# Fitting an antibody to a carrier domain

An exposed leucine near the start of a helix marks the middle of this binding site, with loops from both antibody chains gathered around it. It belongs to the target, a carrier domain-containing protein from Pseudomonadota. The binder is an antibody Fv made of VH and VL.

Target sequence: MNDIEERLYALLIQEIPVSREGLTRDTTLEEIGLDSLATIEFMFQIEDQLGIRFDQTGTPPKTLGDVFDEVHAKLAEA

Starting design: VH: QVQLVQSGAEVKKPGASVKVSCKAFGYTFTRHALHWVRQAPGQGLEWVGWILLRSGMTNYAQKFQGRVTMTRDTSISTAYMELSRLRSDDTAVYYCARRHIHFGYTDIWGQGTMVTVSS VL: DIQMTQSPSSVSASVGDRVTIACRASESSSKYLNWYQQRPGKAPQLLIYAITILESGVPSRFSGSGSGTDFTLTINSLQPEDFATYYCQQVIDFLRTFGGGTKLEIK

Predicted structure:
Amino acid sequence: MNDIEERLYALLIQEIPVSREGLTRDTTLEEIGLDSLATIEFMFQIEDQLGIRFDQTGTPPKTLGDVFDEVHAKLAEA
Amino acid sequence: QVQLVQSGAEVKKPGASVKVSCKAFGYTFTRHALHWVRQAPGQGLEWVGWILLRSGMTNYAQKFQGRVTMTRDTSISTAYMELSRLRSDDTAVYYCARRHIHFGYTDIWGQGTMVTVSS
Amino acid sequence: DIQMTQSPSSVSASVGDRVTIACRASESSSKYLNWYQQRPGKAPQLLIYAITILESGVPSRFSGSGSGTDFTLTINSLQPEDFATYYCQQVIDFLRTFGGGTKLEIK
Repeated sequence: MNDIEERLYALLIQEIPVSREGLTRDTTLEEIGLDSLATIEFMFQIEDQLGIRFDQTGTPPKTLGDVFDEVHAKLAEA
Repeated sequence: QVQLVQSGAEVKKPGASVKVSCKAFGYTFTRHALHWVRQAPGQGLEWVGWILLRSGMTNYAQKFQGRVTMTRDTSISTAYMELSRLRSDDTAVYYCARRHIHFGYTDIWGQGTMVTVSS
Repeated sequence: DIQMTQSPSSVSASVGDRVTIACRASESSSKYLNWYQQRPGKAPQLLIYAITILESGVPSRFSGSGSGTDFTLTINSLQPEDFATYYCQQVIDFLRTFGGGTKLEIK
């Protein structure tokens, strides 16, 4: 699973025209053009690709790292 | 190839309701939000609301709260906007538009549905 | 409560002219400001997104600029197909707001 985050980066750059080189866990969703609605849409795509379900109960993620942490948590539950 | 096809023009009396459909072709319907935007004759664009097609979650502009309902049928890749208690100033072309995930713009627009409200 | 003010509401210009259209937002937008072109009788089409980025297929004579609450669309060397109405759009969180539009007319 060391490459799960790289799979998530790959999924992201399929959807938006940003280069992989500039992306880190600290990258904010807003700075790469993912507003609140787009973040929900992106997380739905992650659910479909990985067969997981996110809870809609916490503070919305603000960075790619926040999204990745939620993915890691949900995969650990499987 | 990618397109949105809307239902035909409607003529309604004040107080009635109208339901406009929007069918998607050439892409995975549920991977995008869909926006509804209207344009009164000779006027500008006015955002009505959006629907997340996978979940059915909606958000409506304040002006339309309580009068608009957005739904979808994912089995036929079709979204709907219903506007109730119509009045003459609801006369407009109603567009559906596919949301692009990046920066919130809309990249594919339906052809528009003219809704005329007159007595 | 987001409001978008476009100016001018209309402009008459000739082929070859430079035209500048302004859009002012009531609240700051980080990069969520888009421009649409609408030709008579047609649905709107995306022209520029994220203030400055041209949509695929949009001629380089179009450019966008601005920051904070003040934004500008510039069209260099107008062509006959550029006579249309132009709308800015701001996106903040779940809200979308269009400007009132600028109608660009020949002459």

All structures and binding effects here are computed estimates that await experimental confirmation. Numbering is sequential along each chain, and residues without a VH or VL prefix are the target's. Each candidate is made from, and compared with, the reference: the best design so far.

## CDR-H2 and CDR-L3 along the Leu37 helix

Problem: Is it correct to say that VH L52N is predicted to outperform the reference?

Solution: No, it is predicted to underperform. VH Leu52, in CDR-H2, rests against Leu37, Ile40 and Glu41. The candidate yields no reliable structure, so we can only infer that a small polar amide suits this largely hydrophobic patch poorly.

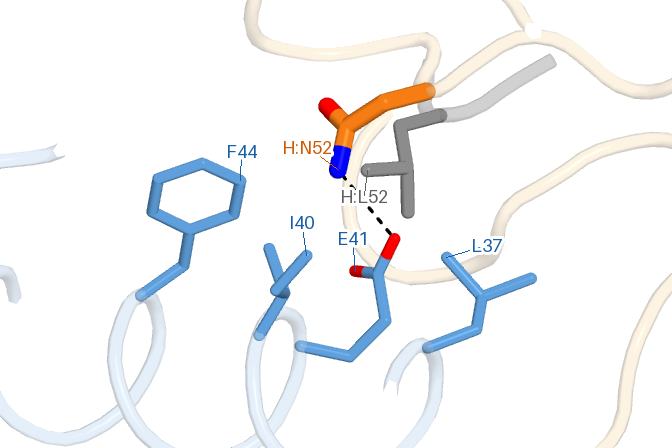
VH L52N, with the old side chain in gray, the new one in orange, and target residues Leu37, Ile40, Glu41 and Phe44 in blue. In every panel, a dashed line is a polar contact in that particular model; the text goes by what most predictions agree on, which may be fewer bonds.

Problem: Does VL D93T strengthen the antibody's modelled hold on the target?

Solution: No, predicted binding gets weaker. VL Asp93, in CDR-L3, only grazes Asp35 and Ser36. With so little contact and no trustworthy model of the threonine complex, the loss is unexplained.

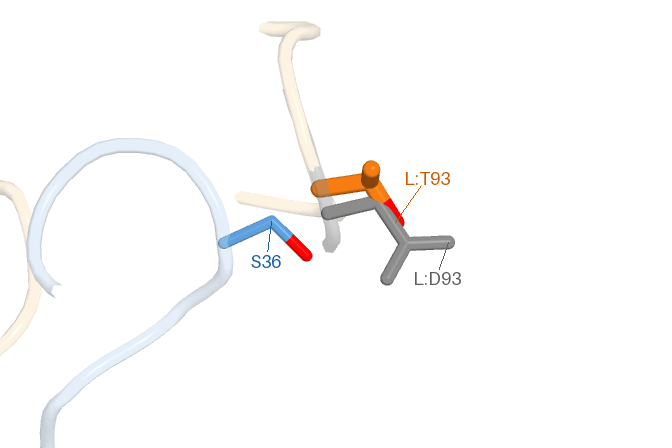
VL D93T beside Ser36.

Problem: Is VL D93F worth synthesizing if your goal is tighter binding?

Solution: No, it is expected to bind worse. Again the complex cannot be placed with confidence. Since a small polar residue and a large aromatic one both fall short, VL Asp93 may help by supporting its own loop.

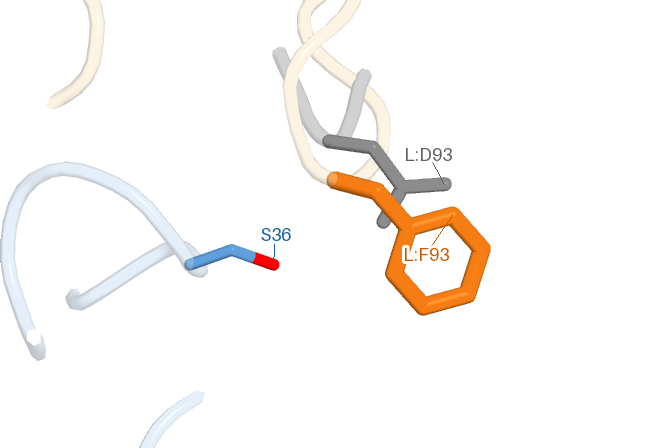
VL D93F beside Ser36.

Problem: Can you tell whether VL F94Y improves or worsens predicted binding?

Solution: Neither; it looks neutral in the model. VL Phe94, in CDR-L3, lies against Ser36, Leu37 and Ile40. Tyrosine keeps Ser36 and Leu37 but loses Ile40, while elsewhere VH Arg31 gains a salt bridge to Glu15. The added hydroxyl brings no net benefit, and the starting design remains the reference.

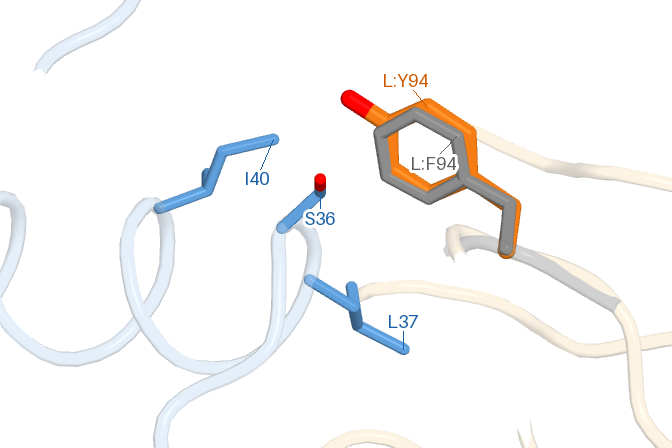
VL F94Y with Ser36, Leu37 and Ile40.

## The target's Gly33 loop and Glu15 edge

Problem: Is it correct to expect VL Y32F to outperform the reference?

Solution: Yes, it is predicted to bind better, and it becomes the reference. VL Tyr32, in CDR-L1, hydrogen-bonds to the backbone of Glu30, Leu34 and Asp35 and leans on Gly33 and Asp35. Phenylalanine gives up those bonds, but its ring lies along Glu30, Gly33, Leu34 and Asp35. A hydroxyl must shed water to enter an interface, and here broader packing seems to be worth more than its hydrogen bonds.

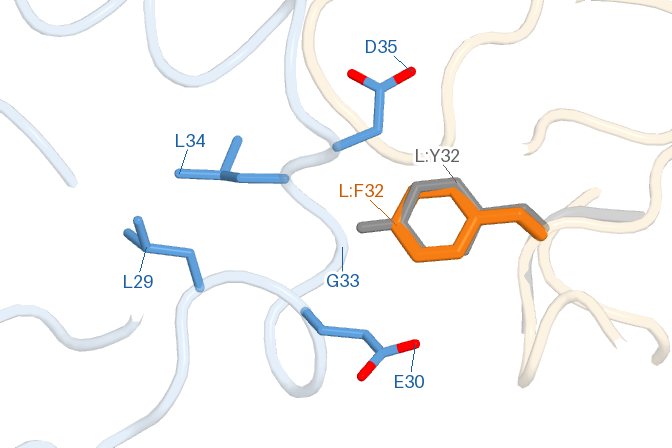
VL Y32F with Leu29, Glu30, Gly33, Leu34 and Asp35.

Problem: Does VH H100R strengthen the computed grip on the target?

Solution: No, computed binding weakens. Histidine and arginine alike only brush Glu15 from this CDR-H3 position, so the added charge earns no salt bridge. Meanwhile VH His102 loses its hydrogen bond to the Ile32 backbone and its contact with Gly33, and VL Phe32 leaves Glu30. The longer side chain may unsettle the neighbouring loops.

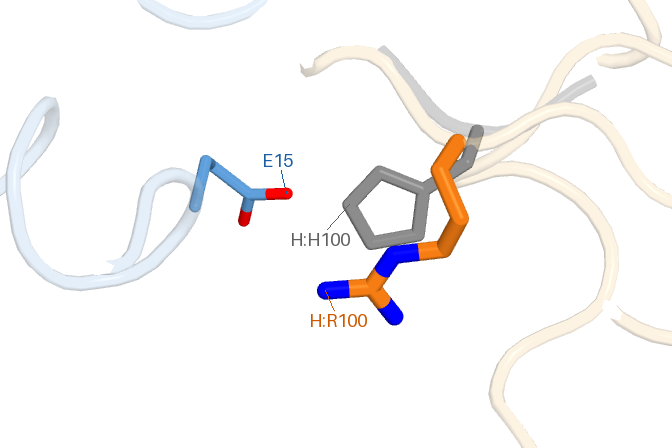
VH H100R near Glu15.

Problem: If you want tighter binding, is VH H32Y worth making?

Solution: Probably not; predicted binding looks unchanged. Either ring at this CDR-H1 position hardly reaches Glu41. VH Arg31 picks up a contact with Gln45 to no clear effect, and the mutation is not kept.

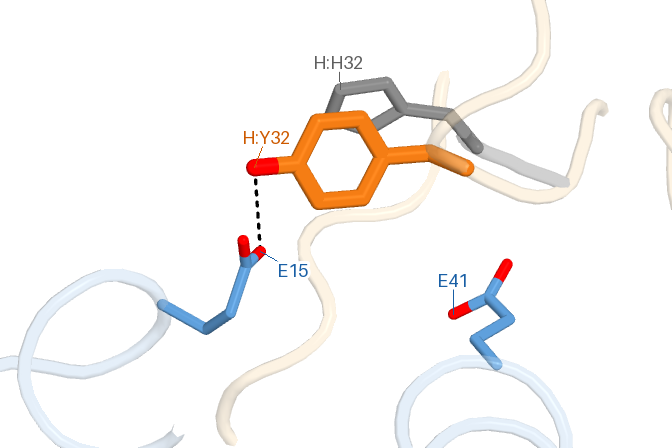
VH H32Y with Glu15 and Glu41.

## Around Asp35 and Leu37

Problem: Does VL F94S improve or worsen modelled binding?

Solution: Neither; the prediction is about level. Serine retains Leu37 but lets go of Ser36 and Ile40, and VH Ile101 loses a contact with Phe42. Removing a whole ring costs so little that VL Phe94 probably contributes less than its contacts suggest, though it stays in the reference.

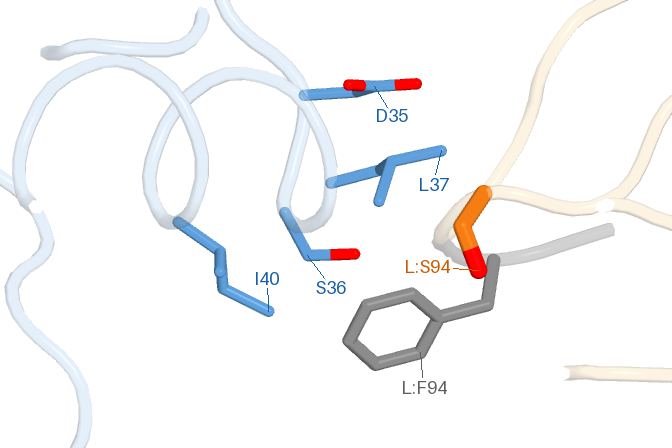
VL F94S with Asp35, Ser36, Leu37 and Ile40.

Problem: Is it fair to say that VH L52W beats the reference in predicted binding?

Solution: No, it is predicted to fall behind. In the current reference VH Leu52 touches Leu37 and Glu41. Tryptophan keeps Glu41 and reaches Phe44 but abandons Leu37. Hydrophobicity alone is apparently not enough, and the broad indole may be too bulky to settle beside that leucine.

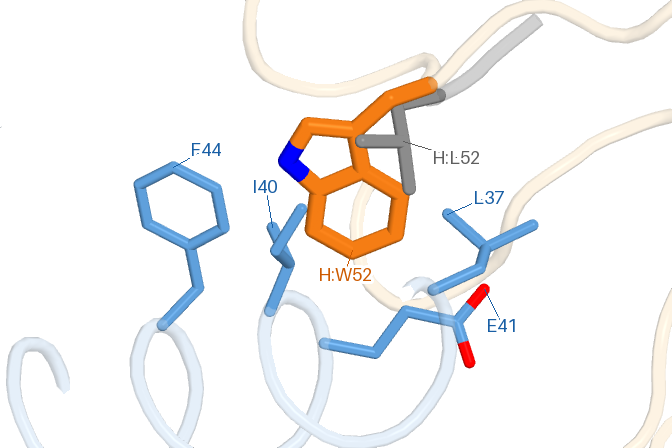
VH L52W with Leu37, Ile40, Glu41 and Phe44.

Problem: Does VL V91L tighten the modelled hold?

Solution: No, predicted binding stays roughly where it was. VL Val91, in CDR-L3, sits against Asp35, which leucine only skims despite being longer. A nonpolar contact with a charged residue is plausibly worth little. Valine stays.

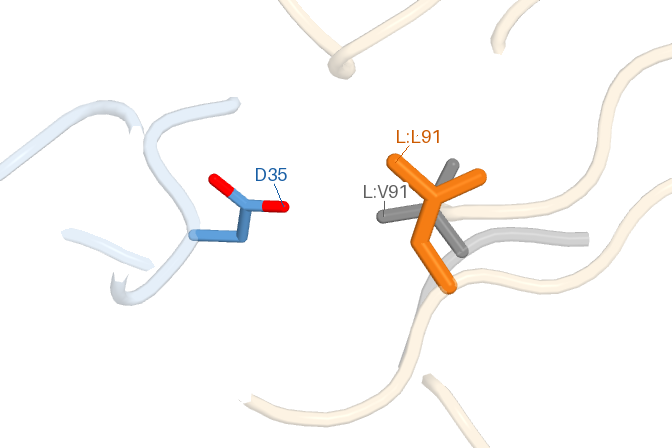
VL V91L beside Asp35.

## CDR-L1 and CDR-H3 at Gly33

Problem: Is VL F32Q a candidate to synthesize for tighter binding?

Solution: No, the prediction is that it binds worse. VL Phe32 covers Glu30, Gly33, Leu34 and Asp35, whereas glutamine gives no dependable structure. A flexible amide could offer hydrogen bonds, but the preference for phenylalanine over both tyrosine and glutamine suggests that this stretch favors a flat, nonpolar face.

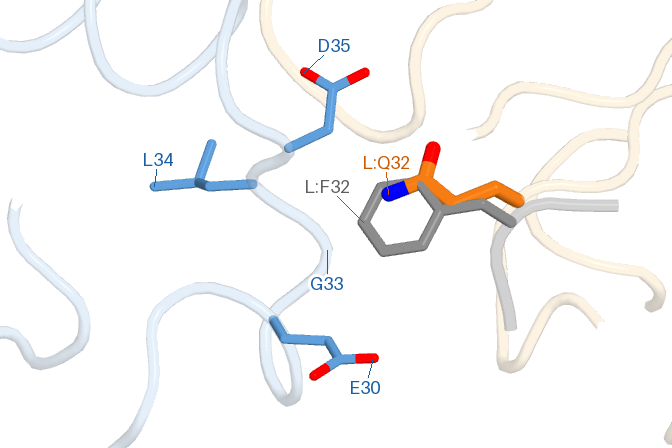
VL F32Q with Glu30, Gly33, Leu34 and Asp35.

Problem: Can you tell whether VH H102M helps or harms predicted binding?

Solution: It harms it in the model. VH His102, in CDR-H3, nestles against Ile16, Pro17 and Gly33 and hydrogen-bonds to the Ile32 backbone. Methionine keeps only the hydrophobic partners, Ile16 and Pro17. Its side chain cannot donate a hydrogen bond, which likely loosens the attachment around Ile32 and Gly33.

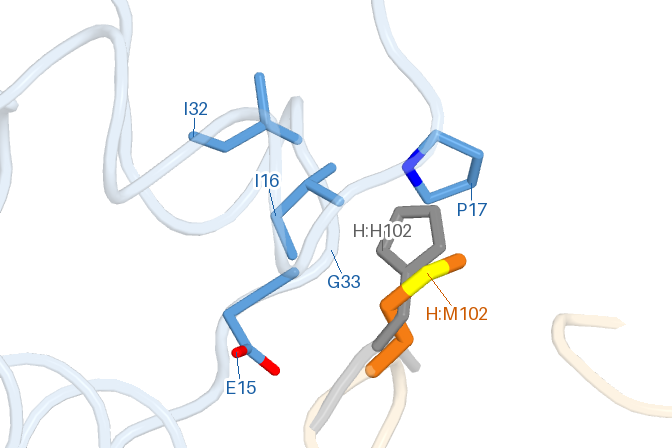
VH H102M with Glu15, Ile16, Pro17, Ile32 and Gly33.

## CDR-H2 and the Phe44 end of the helix

Problem: Is it correct to say that VH S55R outperforms the reference in computed binding?

Solution: Yes, it is predicted to do so, and the mutation is carried forward. VH Ser55, in CDR-H2, scarcely meets Phe44. Arginine lies against that ring and forms salt bridges with Glu47 and Asp48, apparently outweighing the nearby positive charge of Arg53. VH Arg54 gives up its bridge to Glu47 but gains contact with Gln45, and VL Arg96 now touches Leu37.

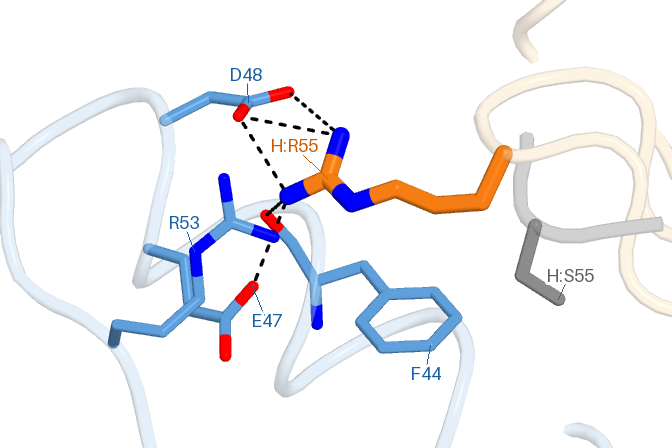
VH S55R with Phe44, Glu47, Asp48 and Arg53.

Problem: Does VH L52I strengthen the modelled hold on the target?

Solution: Yes, predicted binding strengthens, and this candidate becomes the reference. VH Leu52 at this stage contacts Leu37, Ile40, Glu41 and Phe44. Isoleucine keeps the hydrophobic partners and drops Glu41. It is the same size but branches closer to the backbone, which may fit the patch without crowding a charged group.

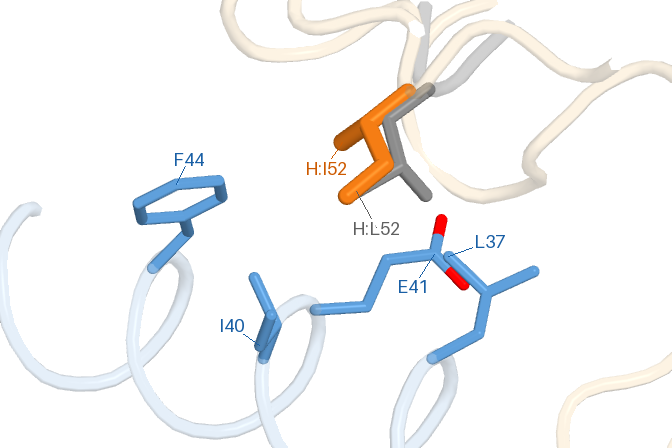
VH L52I with Leu37, Ile40, Glu41 and Phe44.

## The flanks of the interface

Problem: Is VL V91T worth synthesizing for tighter binding?

Solution: Probably not; computed binding looks unchanged. Threonine resembles valine in shape and adds a hydroxyl, yet the contact with Asp35 becomes marginal. As with leucine, this seems to matter little, and VL Val91 is retained.

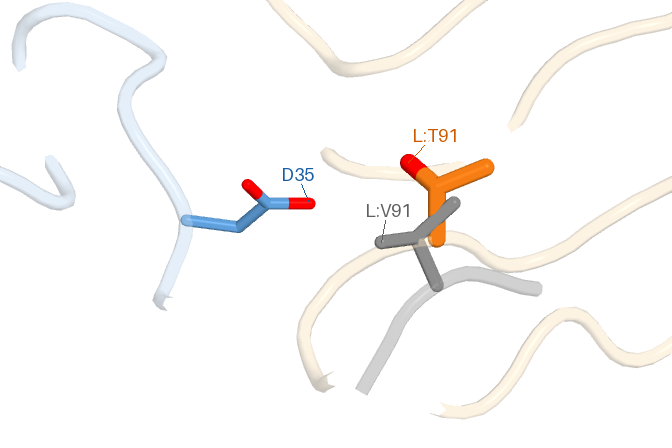
VL V91T beside Asp35.

Problem: Would you expect VH R55E to improve or worsen binding?

Solution: It worsens predicted binding. Glutamate still rests on Phe44, but it loses arginine's hydrogen bond to the Phe44 backbone and the salt bridges to Glu47 and Asp48. It also puts a negative charge near Glu47. VH Arg54 regains Glu47 while leaving Gln45, and VH Ile101 gains Phe42, without making up the difference. Charge is the likely reason arginine does better.

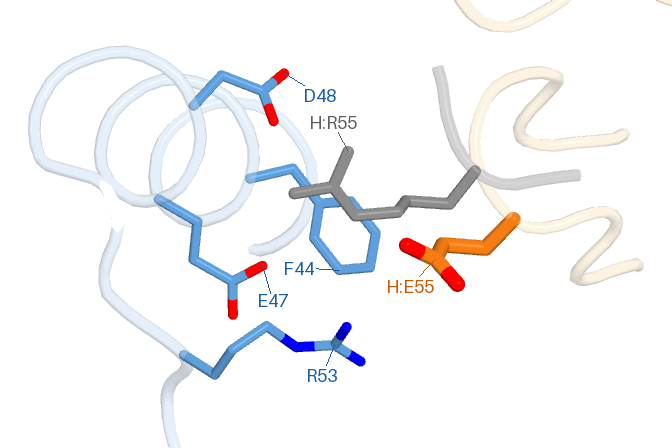
VH R55E with Phe44, Glu47, Asp48 and Arg53.

Problem: Is it accurate to say that VL F94L is predicted to outperform the reference?

Solution: No, predicted performance is on par, so the reference stands. Leucine holds Ser36 and Leu37 and loses Ile40. Tyrosine and serine also keep Leu37 and lose Ile40 without clear cost, so reaching Ile40 from here appears dispensable.

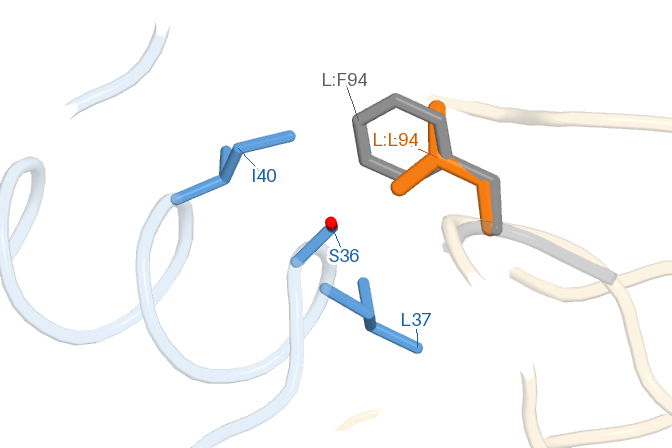
VL F94L with Ser36, Leu37 and Ile40.

Problem: Does VH H102F give the antibody a firmer modelled grip?

Solution: No, predicted binding gets weaker. Phenylalanine keeps Ile16, Pro17 and Gly33 and presses against Ile32, but cannot make histidine's hydrogen bond to that backbone. Methionine loses the same bond, which suggests that packing alone does not replace it.

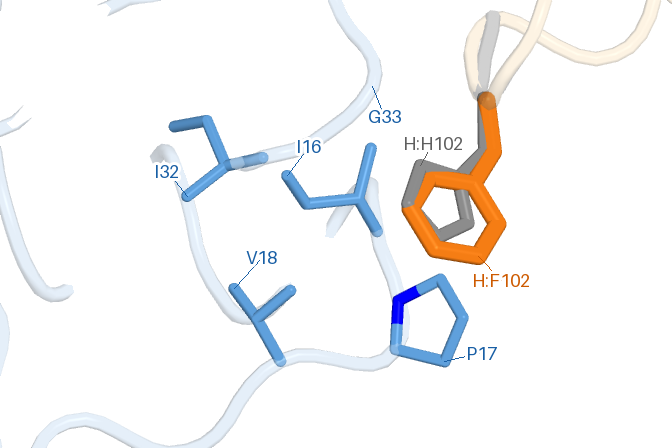
VH H102F with Ile16, Pro17, Val18, Ile32 and Gly33.

## The whole interface

The best design carries VL Y32F together with VH L52I/S55R. It is predicted to bind far better than the start, with moderate confidence in the modelled interface.

Final design: VH: QVQLVQSGAEVKKPGASVKVSCKAFGYTFTRHALHWVRQAPGQGLEWVGWIILRRGMTNYAQKFQGRVTMTRDTSISTAYMELSRLRSDDTAVYYCARRHIHFGYTDIWGQGTMVTVSS VL: DIQMTQSPSSVSASVGDRVTIACRASESSSKFLNWYQQRPGKAPQLLIYAITILESGVPSRFSGSGSGTDFTLTINSLQPEDFATYYCQQVIDFLRTFGGGTKLEIK

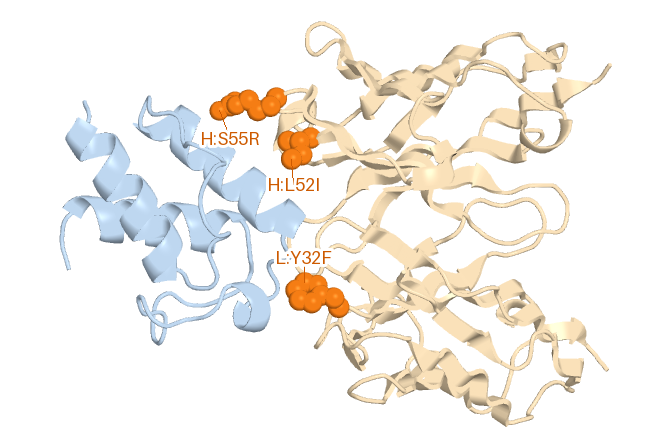
The final complex, with the target in pale blue, the antibody in pale orange and the side chains that differ from the start as orange spheres.

Along the target's helix, the predictions favor a medium-sized, branched hydrophobic residue at VH 52, with isoleucine the best tried against Leu37, Ile40 and Phe44. At VH 55 they favor a long, positive side chain that reaches Glu47 and Asp48. At the Gly33 loop they prefer a nonpolar ring at VL 32, but a hydrogen-bonding histidine at VH 102.

Other modelled contacts are untested by mutation. These include VH Trp50 on Leu37, VH Ile101 on Leu34 and Ala38, the backbone bond from VH Phe103 to Gly33, and salt bridges from VH Arg99 to Glu41 and VL Arg96 to Asp35. VL 91, VL 94 and VH 32 tolerate the substitutions tried, without gain.

The predictions favor keeping VL Asp93 and VH His100 despite their slight contacts. They argue against asparagine or bulky tryptophan at VH 52, a negative charge at VH 55, a flexible amide at VL 32, and side chains at VH 102 that give up the hydrogen bond to Ile32.